# Fitting a minibinder to an NAD(FAD)-dependent dehydrogenase

How does a small helical protein grip a surface that mixes charged side chains, hydroxyl groups and exposed backbone? This site on an NAD(FAD)-dependent dehydrogenase from Eubacteriales has all three, and any polar group that a binder covers needs a partner to replace the water it loses.

Target sequence: MMQREITCIGCPMGCNLIVQIENGEVVNVSGNSCKIGIDHAKKECTNPTRIVTTTFPVLNGIYPRVAVKTAEAIPKYKIEECMKALKDVAVTAPISRGDILFRNIVQTGINIVATQSVAKK

Starting minibinder, 90 residues: DKKEILIKAIKSFFKKSGGSAGVLIYSPLYDFLKNGKPISKKDIKGFKNRSEIDDFITDFATVFNELVKEDDEEITELFHEVFLKINEVD

Co-folded model of the target and the binder:
């Protein structure tokens, strides 16, 4: 049995939920104020998402690589596809923190953004 | 020798952070890099939530890039293995 604490984003209350999972299924949800929280907990616990962090080569930068991340969490099962799609990406300095360096990663609608700045040589 | 560079980056990161929640991950990271020991749920217990883990990884990647002055594929792969192992743990 696995227990997870998550924040419900289905309503303005933002309830903290305690979710019990057995065999990949949600068997109990507590802490919810409404039925929407239960449905939200089931989706989050059966379709986990992650922020993906990696680095890109930087051309003409004071550092040889820049740290980047997905702007939002993407489905966990897409991480490997995401890494493959980004394998050959290279960027040119200067780079500012927050710059979009790759758009719509693995058809999620989510962009890859720089988490640090890299000045031009 | 590549593992030594990554270990130095980890030490430098911890010196800059001033003893944050990430201090608990230092020894498991060292064991993973040196001996191949898997990172477990116990090892990330010092983090309050996924957001703190994400912040740690982002900060570590920044320090790593600033300390490693060459675009070395083996070192980059070691970083990606650390990232993947931490994110496998839930």
């Amino acid at each position: 049995m696995m227990q997870r604490e998550i924040t419900c984003i289905g309503c303005p209350m933002g309830c903290n939920l305690i979710v019990q999972i057995e065999n990949g299924e949600v068997v109990n949800v507590s802490g919810n104020s409404c039925k929407i929280g239960i449905d939200h907990a089931k989706k989050e616990c059966t379709n986990p998402t992650r922020i993906v962090t990696t680095t890109f080569p930087v051309l003409n930068g004071i550092y040889p690589r820049v740290a980047v991340k997905t702007a939002e969490a993407i489905p966990k099962y897409k991480i490997e596809e995401c890494m493959k799609a980004l394998k050959d990406v290279a960027v040119t300095a200067p780079i500012s923190r927050g710059d979009i360096l790759f758009r719509n990663i693995v058809q999620t609608g989510i962009n890859i953004v720089a988490t640090q700045s890299v000045a031009k040589k | 020798d590549k593992k030594e560079i990554l270990i130095k980056a980890i030490k430098s990161f911890f010196k800059k952070s001033g003893g944050s929640a990430g201090v608990l991950i230092y020894s498991p990271l060292y064991d993973f890099l040196k001996n191949g020991k898997p990172i477990s749920k116990k090892d990330i217990k010092g983090f309050k939530n996924r957001s703190e883990i994400d912040d740690f990884i982002t900060d570590f990647a920044t320090v790593f890039n600033e300390l490693v002055k060459e675009d070395d594929e083996e070192i980059t792969e070691l970083f990606h293995e650390v990232f993947l192992k931490i994110n496998e743990v839930d």

The binder initially meets the target mainly through helices 4 and 5. Each variant is compared with the template, the best design up to that point. All structures and binding outcomes here are predicted by computation, and none is measured.

## T76D

What happens when T76D puts an acid in helix 5? Computed binding goes down. Binder T76 rests against target R65, so aspartate looks like a natural partner, but the variant cannot be placed reliably. The added charge may not repay the loss of threonine's packing.

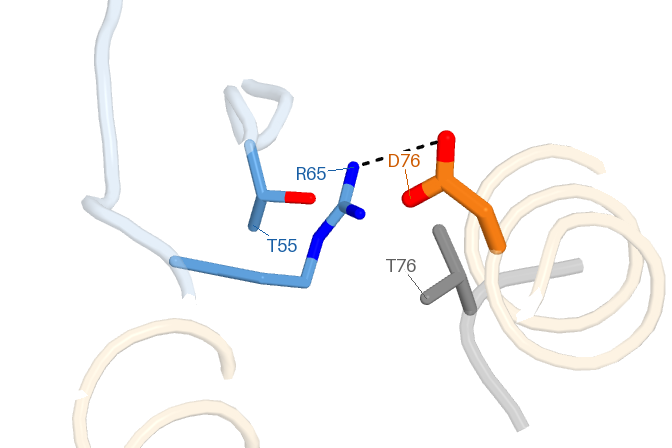
T76D near target T55 and R65, with the old side chain gray, the new one orange and target residues blue. Dashes in these pictures mark polar contacts in a single prediction; a bond that most other predictions lack is treated as absent in the text.

## E70A

How does trimming a loop glutamate with E70A affect the design? Predicted affinity decreases sharply, and the binding mode becomes uncertain. Binder E70 only grazes target P64, a contact too slight to explain the result.

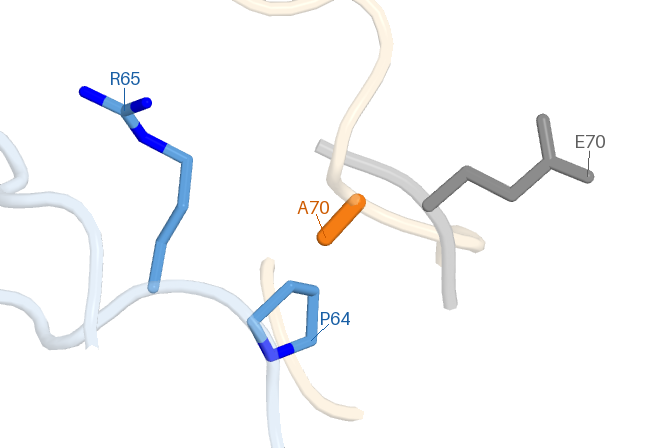
E70A beside target P64 and R65.

## R50S

What does R50S do in helix 4? The variant ranks far lower. Binder R50 lies against target R50 despite their like charges. Serine would relieve that repulsion, yet no convincing complex emerges, suggesting that the long arginine contributes useful packing.

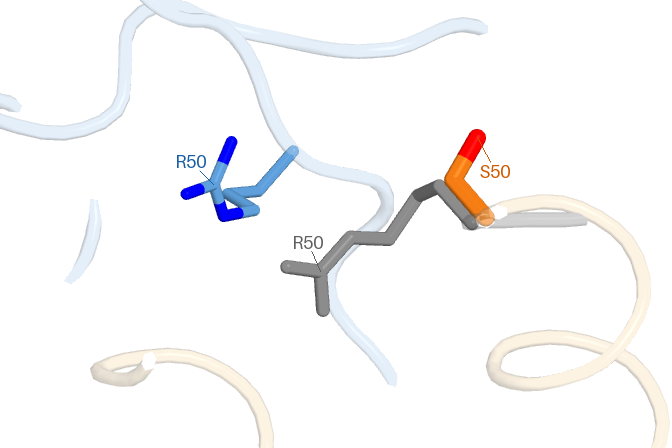
Binder mutation R50S opposite target R50.

## T62Y

How does an aromatic ring fare in helix 4, with T62Y? It makes a much poorer predicted binder. Binder T62 sits against target Q116, while the tyrosine variant finds no dependable fit. The ring may be too bulky for this spot.

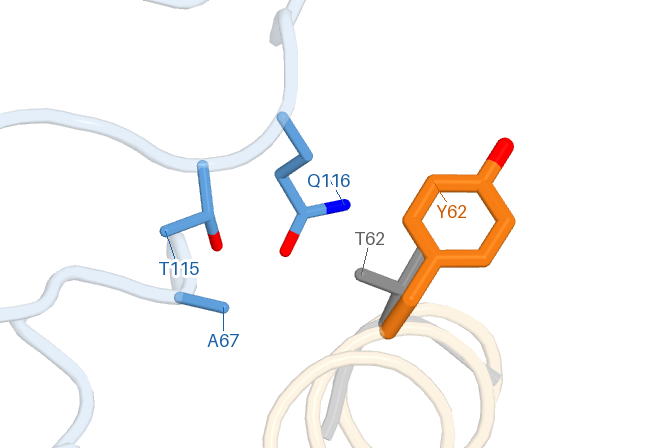
T62Y with target A67, T115 and Q116.

## D90M

What follows when D90M makes the last side chain nonpolar? Predicted affinity decreases, leaving the pose in doubt. Binder D90 forms salt bridges with target R4 and R50, and methionine has no charge to offer either arginine.

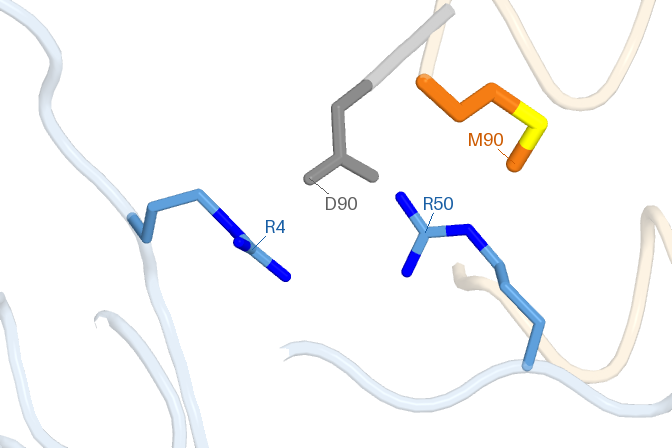
D90M near target R4 and R50.

## D90L

And a branched side chain in the same place, D90L? This variant also ranks lower and lacks a trustworthy pose. Leucine and methionine differ in shape, so the likely common cause is the missing carboxylate beside target R4 and R50.

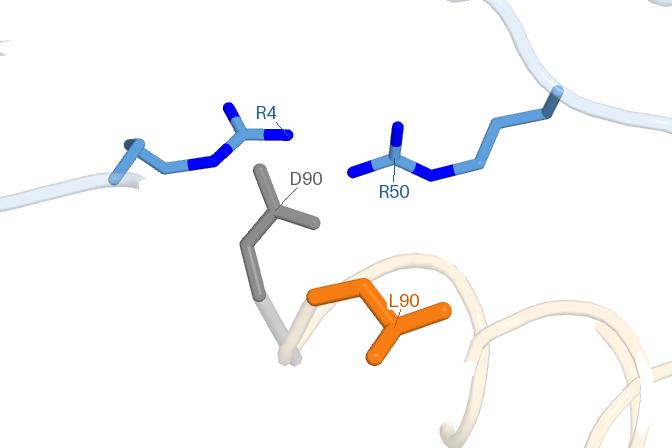
D90L near target R4 and R50.

## T62S+E66L+F83Y

What comes of changing helices 4 and 5 together with T62S+E66L+F83Y? Computed binding goes down. In the template, binder T62 meets target Q116, binder E66 meets target Y63, and binder F83 nestles among target V52, T53 and M83. The mutations remove a methyl, remove a charge and add a hydroxyl, respectively. No reliable complex results, and the effects cannot be separated.

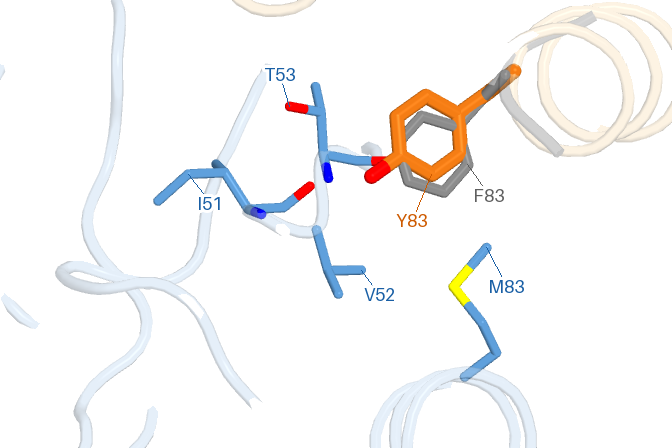
F83Y among target I51, V52, T53 and M83.

## E66T

Does E66T, in helix 4, make a difference? Predicted affinity is essentially unchanged, and the starting design remains the template. Threonine leans on target Y63 as glutamate does, so this contact seems not to require a charge. Elsewhere, binder D90 loses its salt bridge to target R50.

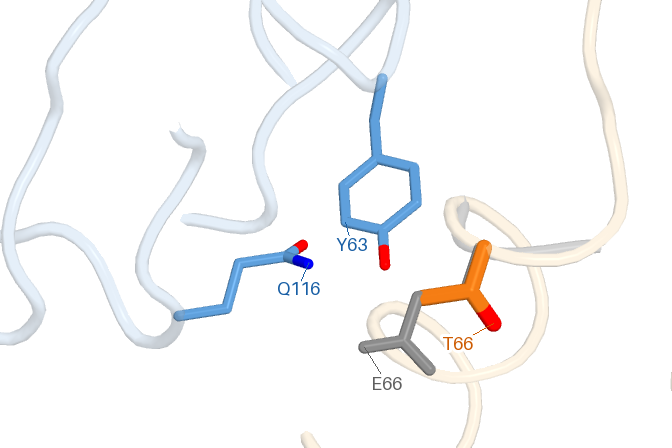
E66T with target Y63 and Q116.

## F79L

What if F79L swaps a ring in helix 5 for a smaller aliphatic group? Computed binding goes up greatly, and this variant becomes the template. Binder F79 only brushes target T54 and T55, and leucine just reaches T55.

The larger changes are nearby. Binder H80 gains hydrogen bonds to the side chain and backbone of target T55, and binder N87 bonds to the backbone of target I51, while binder F83 gives up contact with target V52 and M83. The smaller residue plausibly lets helix 5 settle where its polar groups match the target strand.

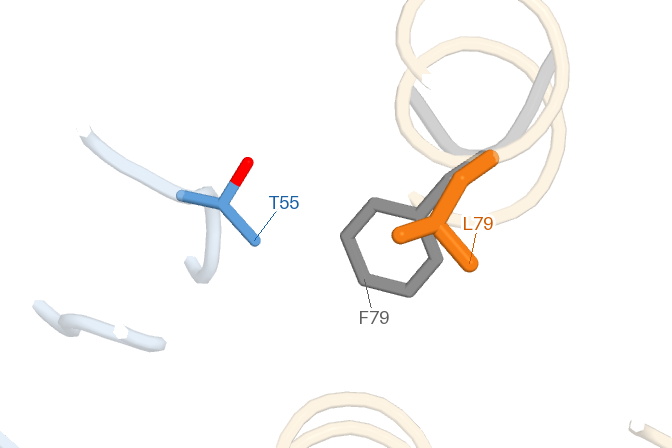
F79L beside target T55.

## K41H+R50E+D71E

How does the design respond to K41H+R50E+D71E, spread over helix 3, helix 4 and a loop? It ranks far lower, and the binder shifts. H41 loses lysine's faint contact with target R4 and E5. Binder E50 only skims target I51, where arginine lay against target I9 and R50, while binder E71 keeps the salt bridge to target R65.

Binder D54 gains a salt bridge to target K69, but helix 4 loses packing against target I51, T115 and Q116. That loss may outweigh the new pairing, though no single mutation can be blamed.

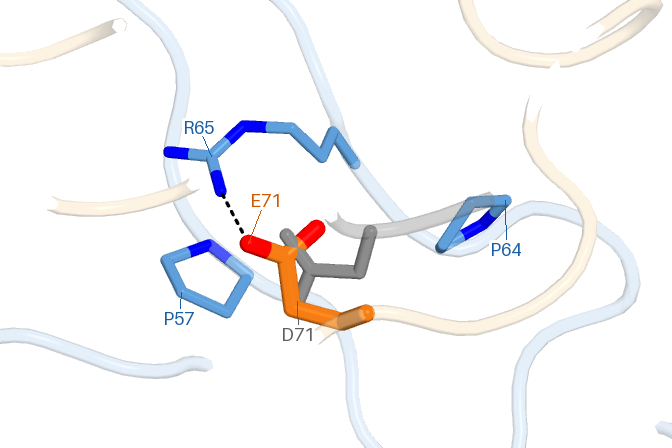
D71E with target P57, P64 and R65.

## K45E+N49H+A61Q

What is the effect of K45E+N49H+A61Q? Predicted affinity decreases steeply, with no credible placement on the target. Binder K45, in helix 3, pairs with target E5, which glutamate would repel. Binder loop residue N49 lightly touches target I9, and A61 in helix 4 sits near target T53, A67 and Q116, where glutamine might be crowded. Any of these could contribute.

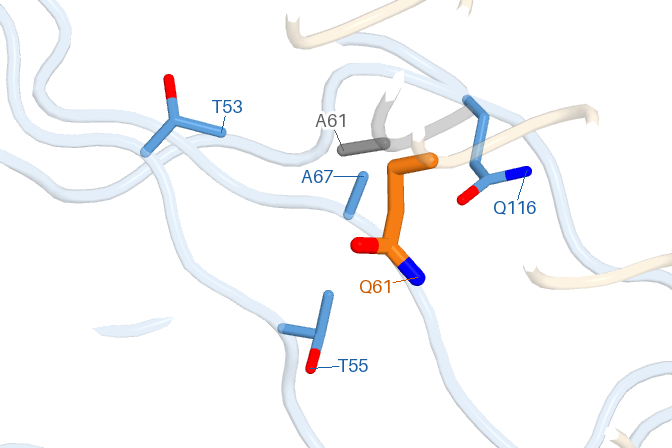
A61Q amid target T53, T55, A67 and Q116.

## E70D+F83Y+E88F

Where does E70D+F83Y+E88F, in helix 5 and the preceding loop, leave the design? It is a far poorer predicted binder with an unresolved pose. The mutations shorten the acid near target P64, add a hydroxyl to the ring against target T53, and put a ring on the residue whose backbone bonds to target K76. F83Y has now appeared in two losing variants, but never alone.

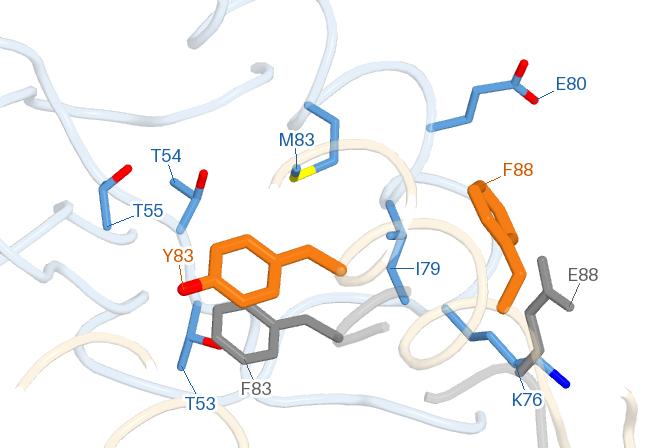
F83Y and E88F with target residues including T53, K76, I79 and M83.

## E70Y

What about a large aromatic residue in that loop, E70Y? Computed binding goes down heavily, and no clear binding mode remains. Alanine and tyrosine both fare badly here, so glutamate may support the loop's shape or the binder's charge balance. Its glancing contact with target P64 explains little.

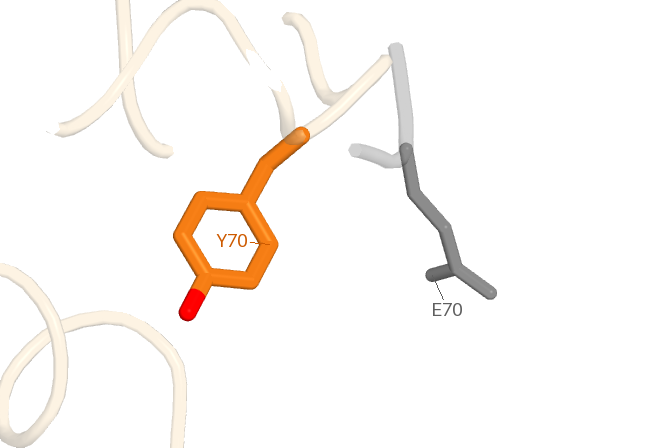
Close-up of binder mutation E70Y.

## E88S

How does E88S play out at the end of helix 5? The variant ranks lower. The hydrogen bond from this residue's backbone to target K76 survives, so the contacts give no explanation. A longer-range attraction between glutamate and that lysine is one possibility.

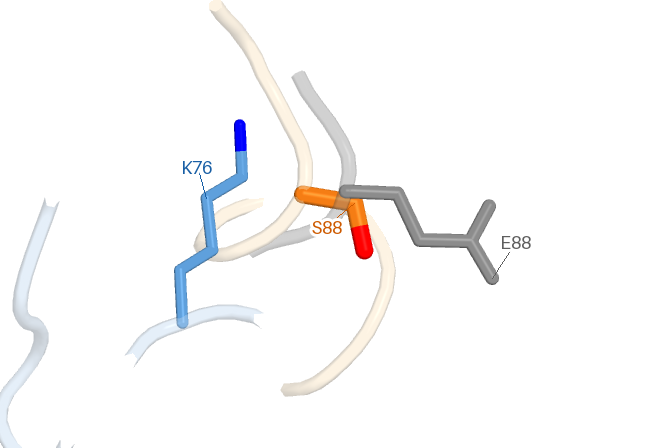
E88S next to target K76.

## N65A+T76D+H80D

What happens with N65A+T76D+H80D, across helices 4 and 5? Predicted affinity decreases greatly. Binder A65 contacts target R65 and V66 but lacks asparagine's hydrogen bond to target Q116. Binder D76 does form a salt bridge with target R65. Binder D80, however, loses histidine's hydrogen bonds to target T54 and T55, and binder N87 slides from target R50 and I51 toward V52 and T53. Losing the histidine is a plausible cause, although it is not tested alone.

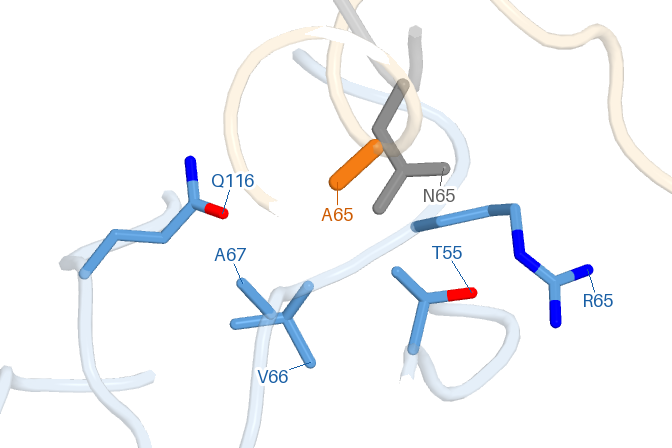
N65A with target T55, R65, V66, A67 and Q116.

## K48L+R50E+D90H

What results from replacing three charged residues in K48L+R50E+D90H? The variant is a much poorer predicted binder, and its pose shifts. Binder L48, in a loop, loses lysine's marginal contact with target T7, and binder E50 has no lasting partner. Binder H90 lies against target R50 without aspartate's salt bridges to target R4, R50 and K76. Binder T62 and N65 also let go of target Q116. The outcome fits the single mutations at positions 50 and 90, though their shares here are unknown.

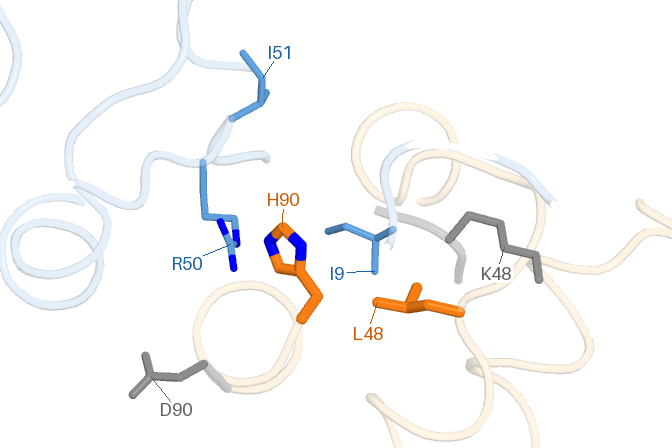
D90H and K48L with target I9, R50 and I51.

## T58E

What does an added acid in helix 4, T58E, bring? Predicted affinity increases, and T58E joins F79L in the template. Glutamate keeps threonine's contact with target T115 and also reaches target K69, lying along it and forming a salt bridge. The gain probably comes from adding a charge pair while preserving the packing.

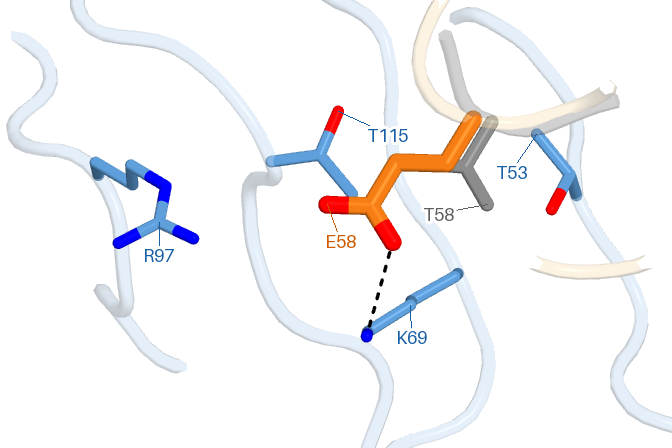
T58E with target T53, K69, R97 and T115.

## K69R

How does the conservative K69R fare in the binder's loop between helices 4 and 5? Computed binding goes down. Lysine hardly reaches target Y63 and P64, whereas arginine settles against Y63. Contacts around target R65 rearrange: binder L79 and the backbone of E70 engage it, but binder D71 loses its salt bridge and T76 its packing. The exchange appears unfavorable overall.

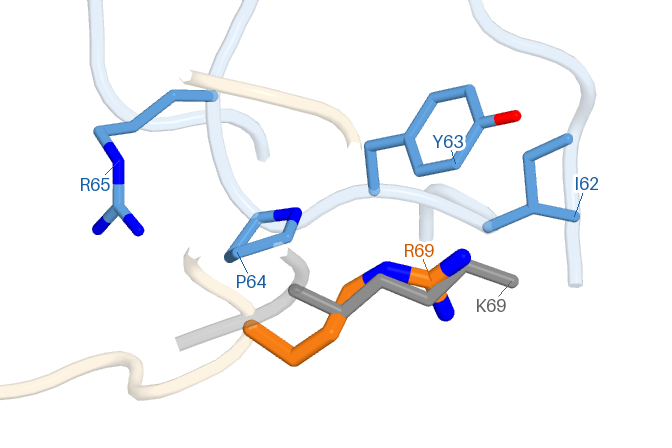
Binder mutation K69R near target I62, Y63, P64 and R65.

## K41R+K48S+N87T

What does K41R+K48S+N87T do across helix 3, the following loop and helix 5? The variant ranks higher and becomes the template. Binder K41 bonds to the backbone of target T7 and touches I9; arginine instead bonds to the backbone of target E5 and lies along I6 and T7. Binder S48 sits loosely by target I9, G10 and C11. Binder T87 keeps the contacts with target R50 but drops the bond to target I51.

Along helix 4, binder E66 gains a hydrogen bond to target Y63, and the backbone of binder T62 gains one to target Q116. Binder N65 moves its packing from target R65 to Y63 and loses its bond to Q116. The credit belongs to the mutations as a set.

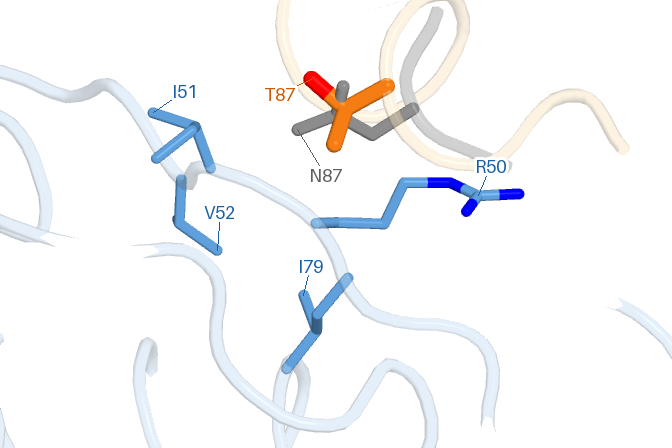
N87T with target R50, I51, V52 and I79.

## What this target asks of a binder

The best design carries K41R+K48S+T58E+F79L+N87T. It ranks far higher than the start, and its interface is confidently predicted.

Final sequence: DKKEILIKAIKSFFKKSGGSAGVLIYSPLYDFLKNGKPISRKDIKGFSNRSEIDDFIEDFATVFNELVKEDDEEITELLHEVFLKITEVD

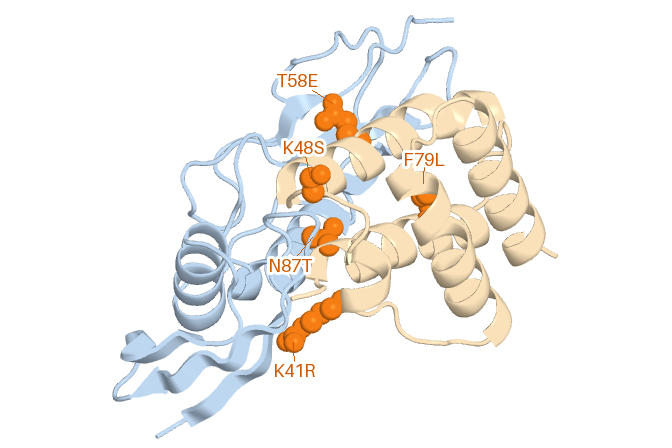
The final complex, with the target pale blue, the binder pale orange and the side chains that differ from the start as orange spheres.

In helix 5, the predictions favor leucine over phenylalanine at binder position 79, beside an H80 that hydrogen-bonds to target T54 and T55. Binder T76 and F83 supply packing against target R65 and T53, respectively. At the chain's end, the backbone of binder residues 87 to 89 bonds to target R50 and K76, and an acid at 90 suits the basic cluster of target R4, R50 and K76.

In helix 4, they favor glutamate at 58, which pairs with target K69 and R97 in the final complex, along with arginine at 50 and a compact threonine at 62. Binder D54 and I57 cover target I51 and T53, and position 66 tolerates threonine in the starting design. Binder R41, S48 and T87 are supported as a group, with R41 lying along the target's N-terminal strand.

The predictions argue against nonpolar residues at binder position 90, a bulky ring at 62, arginine at 69, and the tested replacements of E70 and E88. They also caution against choosing by charge alone: an acid helps at 58, where packing is preserved, but hurts at 76, even with a target arginine next door.